# Reading a JAB domain surface through changes in a three-helix minibinder

The surface covered by the binder is a greasy, aromatic patch with a charged rim, formed by helices and the loops between them. It belongs to a JAB domain-containing protein from the Bacillus cereus group. The binder is a small bundle of three helices.

Target sequence: MVTFNEETYQSFIDDVLENRQKKCFGFFLAKSDSPEYIHSYVFMKKDKRGEYDFENIDNYYKTHQTAGFLADFQELIELEKYIRSNNLIKVGVFHSHMRHPAIFDLIDLKLHPTDELWHLIIAIKNIERPIIRIFTTNKNEITEKEFMVLRGE

Starting binder sequence: MSKKRKKKLEKEVQKYLDKKLKKLLKMIEDYKLTSEQKSKILRQAKSIMEKNISPMLDILDDNGISDEAQVDIVNFVLEQLLRFIILAIIR

Here is the predicted structure of the unmutated complex.
């Protein structure tokens, strides 16, 4: 079970909504001895899907502009330095759906980077009522993972 | 980075990506890939690995990233790219 404190949960939603003009993606972080308790999150600022210099990728982008994400290599380097300095680990990836429901489908499964990270989708079609769902993959099966939000005091 | 140490890391990345490519092709077996599609996937995967593994490891080493993290980051990025290319070809 993934556990957020209320402040982190609300801050994450607020940040997604503040950046709702484009697809958001990034990572959730936890302390290595408490991987189910979310410590923080990091937004990736660049999505390199259209900027990667491979001959056939441009055709892919024309037809799959809303599918997945490709993190910037330099941003991953800086994330690794941050994680190391703060004794954290990556535990999940996230991305936003601006016009689509919070559904993890076969295309999302094929683009999900590893079974060791769960995947959070935040759907913001209705900005007053964001929908968050978390998914895991295991042996090519998609399973919804439960989460809870702990109230502050 | 010494030539021996770098060669070891390159082999680790190569082994991971080859294994992952086989798994990905098996996962999409129901799409009934043609010989031409399969050949194109393999050519593109080879090109990605040949062009990117060594330069990416150099950049990570210059940034003081540990050997284990270097392999992990390169695996992550290049696997993501392989997944995108496979989807572009099987449409």
């Amino acid at each position: 079970m993934v556990t957020f404190n209320e402040e982190t949960y609300q801050s994450f939603i607020d940040d997604v909504l503040e950046n709702r003009q484009k697809k958001c993606f990034g990572f959730f972080l936890a302390k290595s001895d408490s991987p189910e308790y979310i410590h923080s999150y990091v937004f990736m600022k660049k999505d390199k899907r259209g900027e990667y210099d491979f001959e056939n990728i441009d055709n892919y982008y024309k037809t799959h502009q809303t599918a997945g994400f490709l993190a910037d290599f330099q941003e991953l380097i800086e994330l690794e330095k941050y994680i190391r300095s703060n004794n954290l680990i990556k535990v999940g990836v996230f991305h936003s759906h601006m016009r689509h429901p919070a559904i993890f489908d076969l295309i999302d499964l094929k683009l999900h980077p590893t079974d060791e990270l769960w995947h959070l989708i935040i759907a913001i079609k209705n900005i007053e009522r964001p929908i968050i769902r978390i998914f895991t993959t295991n042996k090519n099966e998609i399973t919804e993972k439960e989460f809870m939000v702990l109230r502050g005091e | 980075m010494s030539k021996k140490r770098k060669k070891k890391l390159e082999k680790e990345v190569q082994k991971y990506l080859d294994k992952k490519l086989k798994k990905l092709l098996k996962m999409i077996e129901d799409y009934k890939l043609t010989s031409e599609q399969k050949s194109k996937i393999l050519r593109q995967a080879k090109s990605i690995m040949e062009k990117n593994i060594s330069p990416m490891l150099d950049i990570l080493d210059d940034n003081g990233i540990s050997d284990e993290a270097q392999v992990d980051i390169v695996n992550f990025v290049l696997e993501q790219l392989l997944r995108f290319i496979i989807l572009a070809i099987i449409r």

On the target, Phe54, Tyr60, Tyr61, Phe69, Leu70, Phe73, Leu76, Ile77 and Leu111 supply most of the greasy area. Arg49, Glu55, Glu80, Lys81 and Lys110 bring charge. The binder's helix 3 lies along much of this patch, helix 2 covers target Phe73 and Phe54, and helix 1 reaches Lys110 and Asn140.

Structures and binding outcomes here are all calculated, not measured, and only experiments could confirm them. Each mutant is built on the reference, the best design so far.

## 1. p.Tyr31Phe + p.Leu78Tyr

Binder Tyr31, on helix 1, hydrogen-bonds to target Lys110. Leu78, on helix 3, has no steady contact with the target.

The mutant scores far below the reference in the prediction, so the reference stays. No reliable placement emerges, and the new contacts are unknown. Phenylalanine lacks the hydroxyl that tyrosine can offer Lys110, which may contribute, but the two changes are not separated.

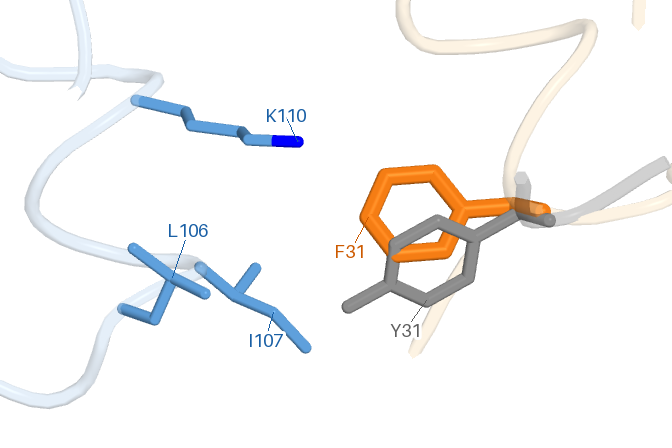
Close-up of p.Tyr31Phe, with the old side chain in gray, the new one in orange and target residues Leu106, Ile107 and Lys110 in blue. Dashes in these pictures mark polar contacts in a single prediction; the discussion ignores those that don't recur across predictions.

## 2. p.Tyr31Met + p.Phe76Gln + p.Arg83Ala + p.Phe84Met

Tyr31 is changed again, with three helix 3 residues. Phe76 packs against target Phe27, Leu76 and Pro113. Arg83 hydrogen-bonds to the backbone of Lys110, and Phe84 lies against Arg49, Phe69, Leu70 and Leu111.

This mutant is expected to be a much weaker binder, and the reference is kept. Its pose is too uncertain to read. A likely factor is the combined loss of two aromatic rings and a positive charge, though no single change can be blamed.

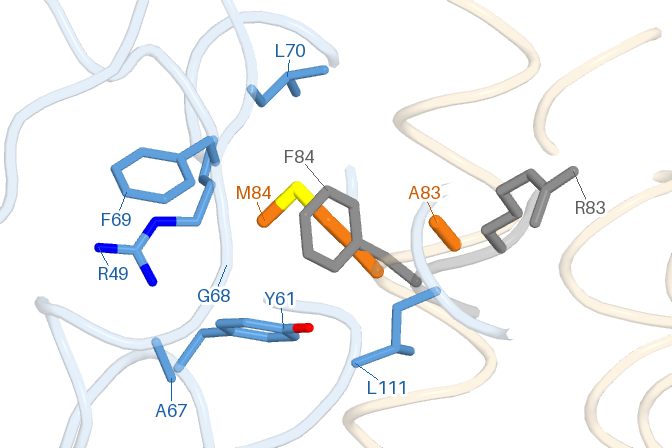
Close-up of p.Phe84Met and p.Arg83Ala, with target residues including Arg49, Tyr61, Phe69, Leu70 and Leu111.

## 3. p.Met27His + p.Asn52Ile + p.Leu81Trp + p.Arg83Asn

Met27 packs on target Asn140, and Asn52 has no steady contact. Leu81 sits among Tyr52, Phe54 and Leu70, while Arg83 again holds the Lys110 backbone.

In the prediction the mutant comes out far behind, leaving the reference in place. The model cannot position it with confidence. Tryptophan is much bulkier than leucine and asparagine is shorter than arginine, so either could plausibly disturb the fit.

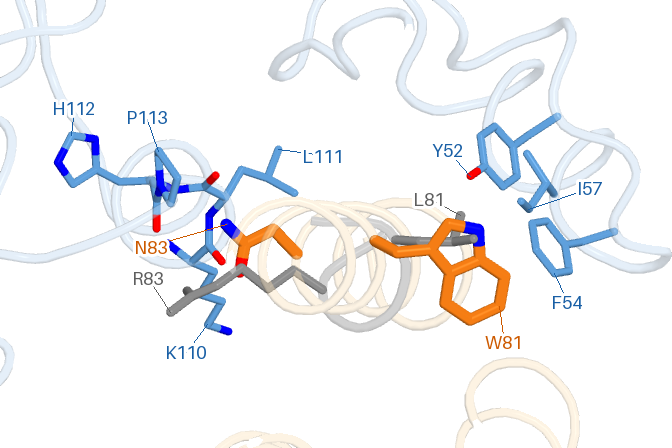
Close-up of p.Leu81Trp and p.Arg83Asn, laid onto the earlier design's pose, with target residues including Tyr52, Phe54, Lys110 and Pro113.

## 4. p.Ile59Val + p.Ile73Val + p.Leu81Tyr + p.Phe84Trp

Ile59 and Ile73 both pack on target Phe73, and Ile73 also meets Glu80. Leu81 and Phe84 keep the contacts described above.

The mutant scores far below the reference in the prediction and is not carried forward. Again there is no dependable pose. The two valines are modest trims; the larger rings at 81 and 84 are the more drastic changes, and may be harder to accommodate.

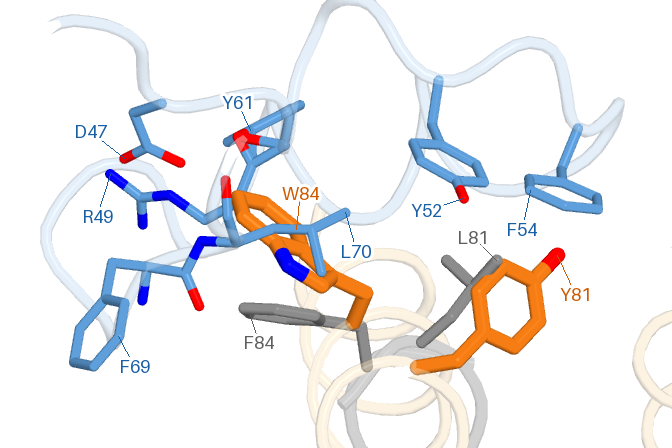
Close-up of p.Phe84Trp and p.Leu81Tyr, laid onto the earlier design's pose, with target residues including Arg49, Tyr52, Phe54, Tyr61 and Leu70.

## 5. p.Ile85Met + p.Leu87Met

Both residues are on helix 3. Ile85 packs on target Ile57, and Leu87 on Tyr60, Lys110 and Leu111.

Here the mutant scores above the reference in the prediction and becomes the new reference. Met85 now packs on Phe54, and Met87 on Ile107 and Leu111. The Arg83 side chain also gains a hydrogen bond to the His112 backbone. Methionine is greasy but flexible, which may help it settle on this uneven surface; the gain belongs to the pair.

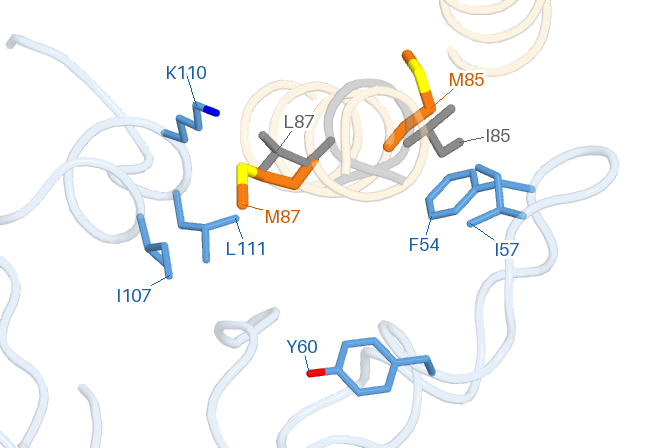
Close-up of p.Leu87Met and p.Ile85Met, with target residues including Phe54, Ile57, Ile107 and Leu111.

## 6. p.Ile48Phe + p.Met56Leu + p.Ile59Phe + p.Phe76Val

Three changes fall on helix 2: Ile48 packs on target Phe54, while Met56 and Ile59 pack on target Phe73. On helix 3, Phe76 still fills the space by Phe27, Leu76 and Pro113.

The mutant is predicted to be a far weaker binder, so the reference holds. Its placement is not trustworthy. Several greasy side chains change size at once, which probably upsets the packing, but the culprit cannot be identified.

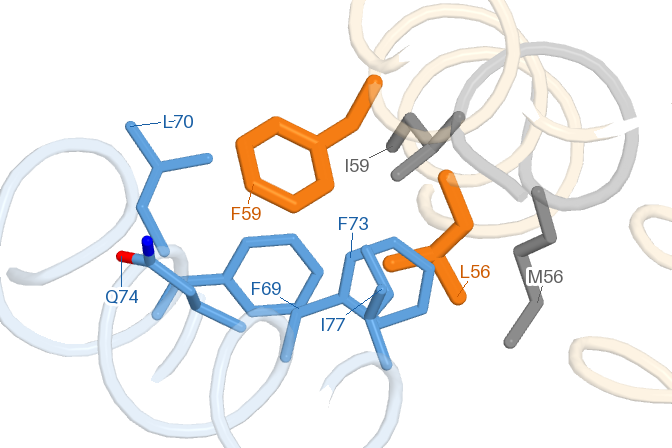
Close-up of p.Ile59Phe and p.Met56Leu, with target residues including Phe69, Leu70, Phe73 and Ile77.

## 7. p.Met56Phe + p.Ala69Leu + p.Asp72Gln + p.Glu79Arg

Met56 packs on target Phe73, Ala69 on Glu80 and Glu79 on Pro113. Asp72 has no steady contact.

The prediction places this mutant behind the reference, which is retained. Yet Phe56 adds Tyr52, Leu69 adds Arg84, and Arg79 forms a salt bridge with Asp115. Against that, Arg83 loses its hydrogen bonds to the Lys110 and His112 backbones, a plausible cost of the crowding nearby.

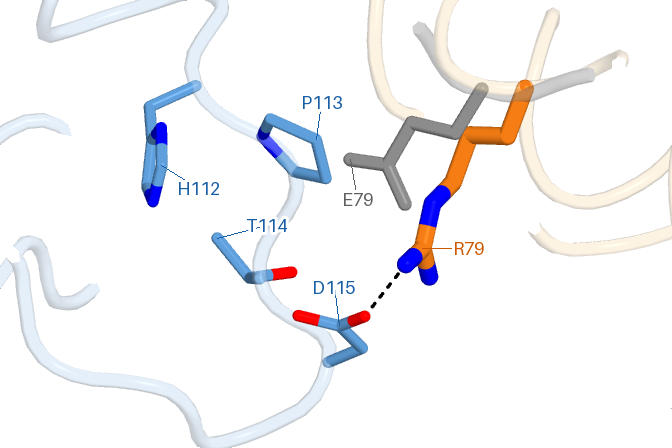
Close-up of p.Glu79Arg, with target residues His112, Pro113, Thr114 and Asp115.

## 8. p.Gln44Asn + p.Glu79Lys + p.Arg83Leu + p.Arg91Val

Gln44 packs on target Phe54 and Glu55 and hydrogen-bonds to the Glu55 backbone. Glu79 touches Pro113. Arg83 bonds to the Lys110 and His112 backbones and pairs with Asp115, and Arg91 packs on Tyr61.

This mutant is expected to bind less well, and the reference remains. The whole pose shifts. Asn44 loses steady contact, Leu83 keeps only packing on Lys110 and Leu111, and Val91 moves to His64. Lys79 does gain hydrogen bonds to the His112 and Pro113 backbones. Leucine cannot replace arginine's charge or hydrogen bonds, a likely part of the loss.

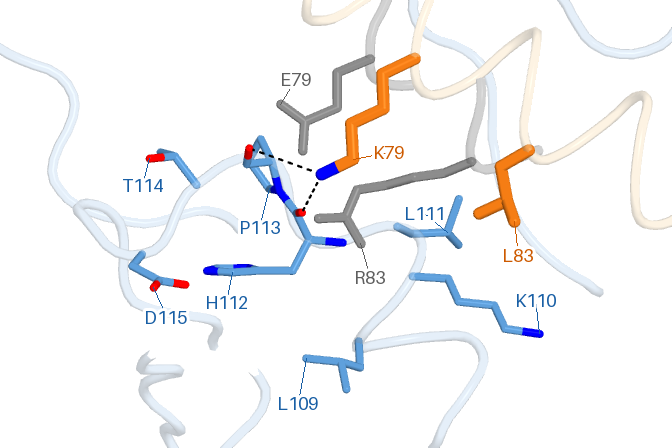
Close-up of p.Arg83Leu and p.Glu79Lys, with target residues including Lys110, Leu111, His112, Pro113 and Asp115.

## 9. p.Arg43Glu + p.Leu60Ile

On helix 2, Arg43 forms a salt bridge with target Glu55, and Leu60 packs on Phe73 and Ile77.

The mutant scores below the reference in the prediction and is set aside. Glu43 has no steady contact, and Ile60 keeps only Phe73. Putting a negative charge near Glu55 is probably unfavorable, though the leucine change may share the blame.

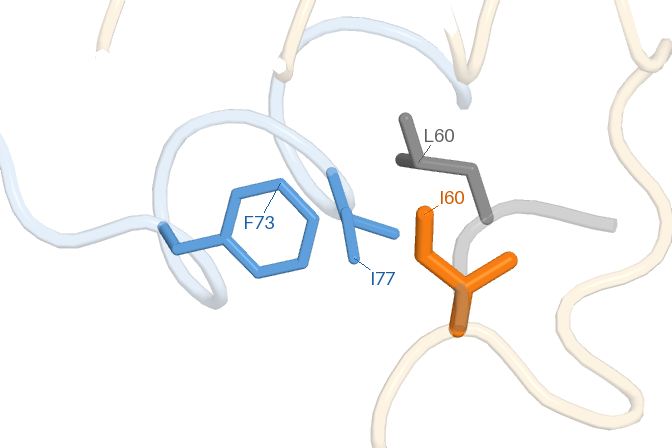
Close-up of p.Leu60Ile, with target residues Phe73 and Ile77.

## 10. p.Phe76Trp + p.Phe84Leu + p.Met87Arg + p.Ala88Leu

All four changes are on helix 3. Phe76 packs on target Phe27, Leu76 and Pro113; Phe84 on Arg49, Phe54, Tyr61 and Leu70; Met87 on Ile107 and Leu111; and Ala88 on Ile57 and Tyr61.

In the prediction the mutant falls behind, and the reference is unchanged. Trp76 trades Pro113 for Ala71, Leu84 loses Leu70, and Leu88 adds Tyr60. Arg87 gains a salt bridge with Asp108 but gives up its greasy contacts. That exchange may be a poor one, though the four effects are not separated.

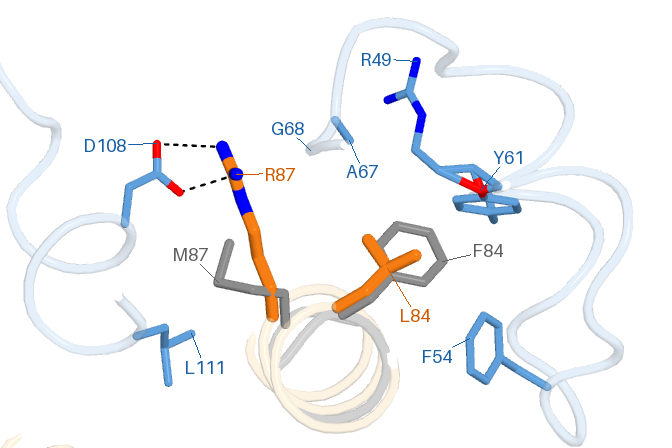
Close-up of p.Phe84Leu and p.Met87Arg, with target residues including Arg49, Phe54, Tyr61, Asp108 and Leu111.

## 11. p.Ile59Lys + p.Val77Ala + p.Phe84Tyr + p.Ala88Gly

Ile59 and Val77 both pack on target Phe73. Phe84 and Ala88 have the contacts just described.

The mutant comes out ahead in the prediction and becomes the reference. Lys59 packs on Phe73 and Ile77 and hydrogen-bonds to Gln74. Tyr84 keeps its packing, adds Ile57, and bonds through its side chain to the Gly50 backbone. Ala77 still packs on Phe73, while Gly88 makes only slight contacts. Adding polar groups while keeping the greasy contacts is a likely benefit, shared by the set.

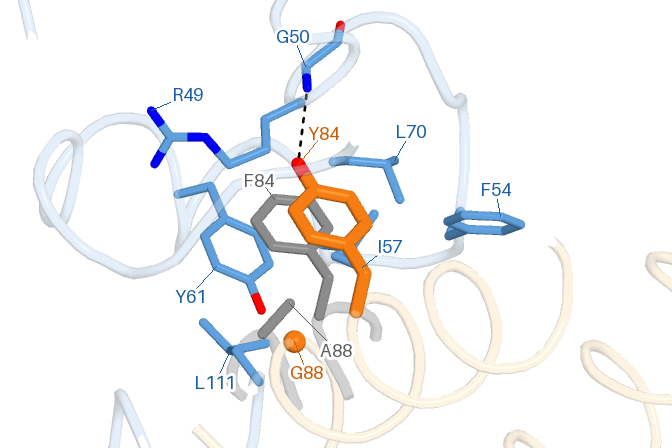
Close-up of p.Phe84Tyr and p.Ala88Gly, with target residues including Arg49, Gly50, Phe54, Ile57 and Tyr61.

## 12. p.Ser66Pro + p.Ile73Val

Ser66, in the loop before helix 3, only grazes target Arg84. Ile73 packs on target Phe73 and Glu80.

This pair is predicted to bind more strongly, and it replaces the reference. Pro66 now packs on Arg84, and Val73 keeps both of its partners. The Tyr84 side chain switches its hydrogen bond from the Gly50 backbone to that of Arg49. Proline restricts the backbone and may steady the loop, but the valine could matter too.

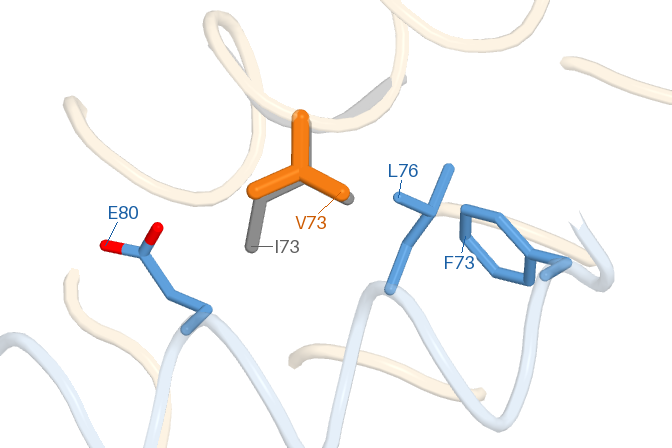
Close-up of p.Ile73Val, with target residues Phe73, Leu76 and Glu80.

## 13. p.Leu60Ala + p.Arg91Gln

Leu60 packs on target Phe73 and Ile77, and Arg91, at the end of the chain, on Tyr60 and Tyr61.

The mutant is level with the reference in the prediction, so the reference carries on. Ala60 just grazes Ile77, and Gln91 has no steady contact. Nearby, Asn63 gains a hydrogen bond to Gln74 while Lys59 loses its own, a rearrangement that may offset part of the loss.

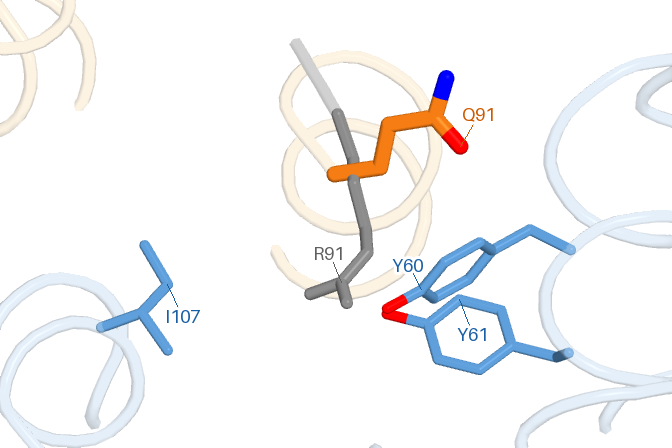
Close-up of p.Arg91Gln, with target residues Tyr60, Tyr61 and Ile107.

## 14. p.Ala69Gly + p.Arg91Gln

Ala69 packs on target Glu80, and Arg91 on the same two tyrosines.

Again the prediction shows no real difference, and the reference is kept. Gly69 makes only light contact with Glu80 and Arg84, while Gln91 retains Tyr60. Lys40 gains a salt bridge with Glu55, but Gln44 loses its hydrogen bond to that residue's backbone. Small losses and gains may simply balance.

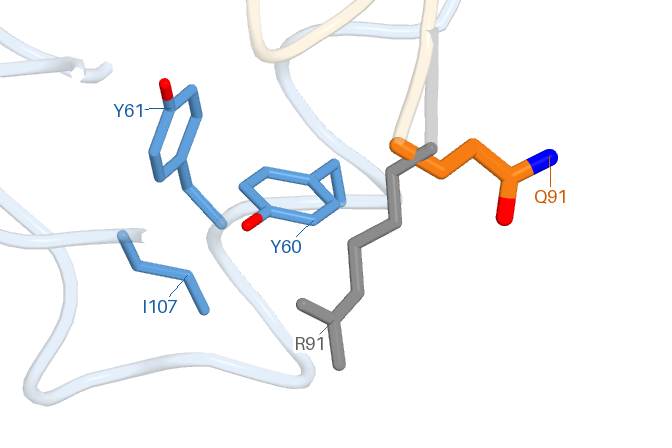
Close-up of p.Arg91Gln in this mutant, with target residues Tyr60, Tyr61 and Ile107.

## 15. p.Val73Phe + p.Glu79Gln

Val73 packs on target Phe73 and Glu80. Glu79 makes only a faint contact with Pro113.

The mutant is expected to be a far weaker binder, and the reference stands. Binder Phe73 actually gains contacts, adding Leu76 and Ile77, while Gln79 touches Pro113 as lightly as before. The contacts therefore do not explain the large drop.

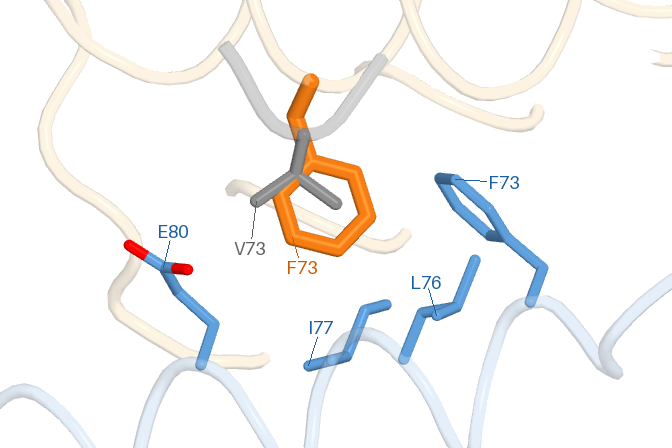
Close-up of p.Val73Phe, with target residues Phe73, Leu76, Ile77 and Glu80.

## 16. p.Met27Arg + p.Glu79Asp

Met27 packs on target Asn140, and Glu79 still only grazes Pro113.

Predicted binding is essentially unchanged, so the reference is not replaced. Arg27 forms a salt bridge with Asp115, and its backbone hydrogen-bonds to Lys110, but the Asn140 contact goes. Asp79 has no steady contact. The new charge pair may do no more than repay what is lost.

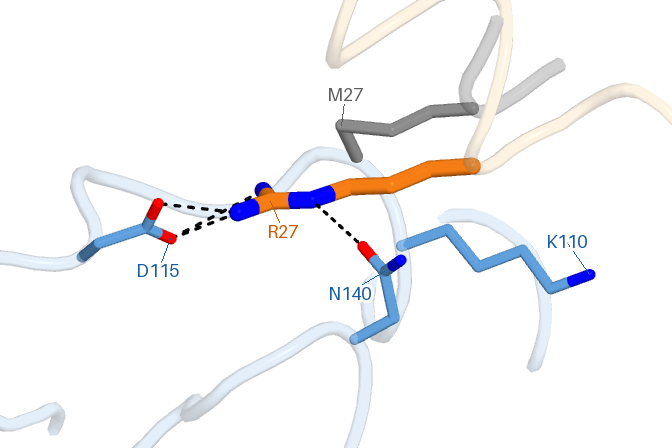
Close-up of p.Met27Arg, with target residues Lys110, Asp115 and Asn140.

## The best design and what this target wants

The overall best is the mutant from section 12, predicted to be far better than the starting design. It carries p.Ile59Lys, p.Ser66Pro, p.Ile73Val, p.Val77Ala, p.Phe84Tyr, p.Ile85Met, p.Leu87Met and p.Ala88Gly.

Final binder sequence: MSKKRKKKLEKEVQKYLDKKLKKLLKMIEDYKLTSEQKSKILRQAKSIMEKNISPMLDKLDDNGIPDEAQVDVVNFALEQLLRYMIMGIIR

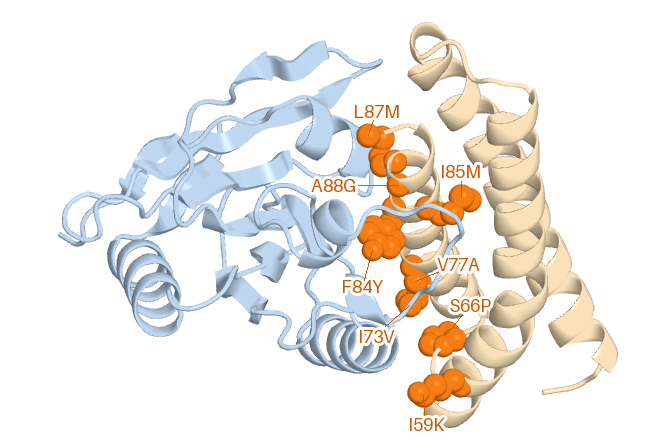
The whole final complex, with the target in pale blue, the binder in pale orange and the side chains that differ from the start as orange spheres.

The predictions favor a helix 3 that is greasy at its center and polar at chosen points. Position 76 suits phenylalanine: glutamine, valine and tryptophan all appear in weaker mutants, though always with other changes. Leucine at 81 fits among Tyr52, Phe54 and Leu70, and both larger aromatic replacements come in mutants that fare badly. At 84, tyrosine combines packing with a hydrogen bond to the target's backbone, while methionine, tryptophan and leucine occur only in losing sets. Methionines at 85 and 87 are favored as a pair.

Arginine at 83 looks valuable for reaching the backbones of Lys110 and His112; every mutant lacking it is predicted to be weaker, never with that change alone. At 73, valine belongs to the best design, and phenylalanine is best avoided despite its extra contacts.

On helix 2, position 59 favors a lysine that can both cover target Phe73 and reach Gln74. A positive charge at 43 suits Glu55, and a negative one there is a poor bet. Positions 60, 69 and 91 tolerate some trimming in the predictions, as the mutants with Ala60, Gly69 and Gln91 hold level.

The broader lesson is to match this greasy patch without overfilling it, and to place polar groups where they have a partner. A new salt bridge or a longer contact list does not by itself predict a better binder.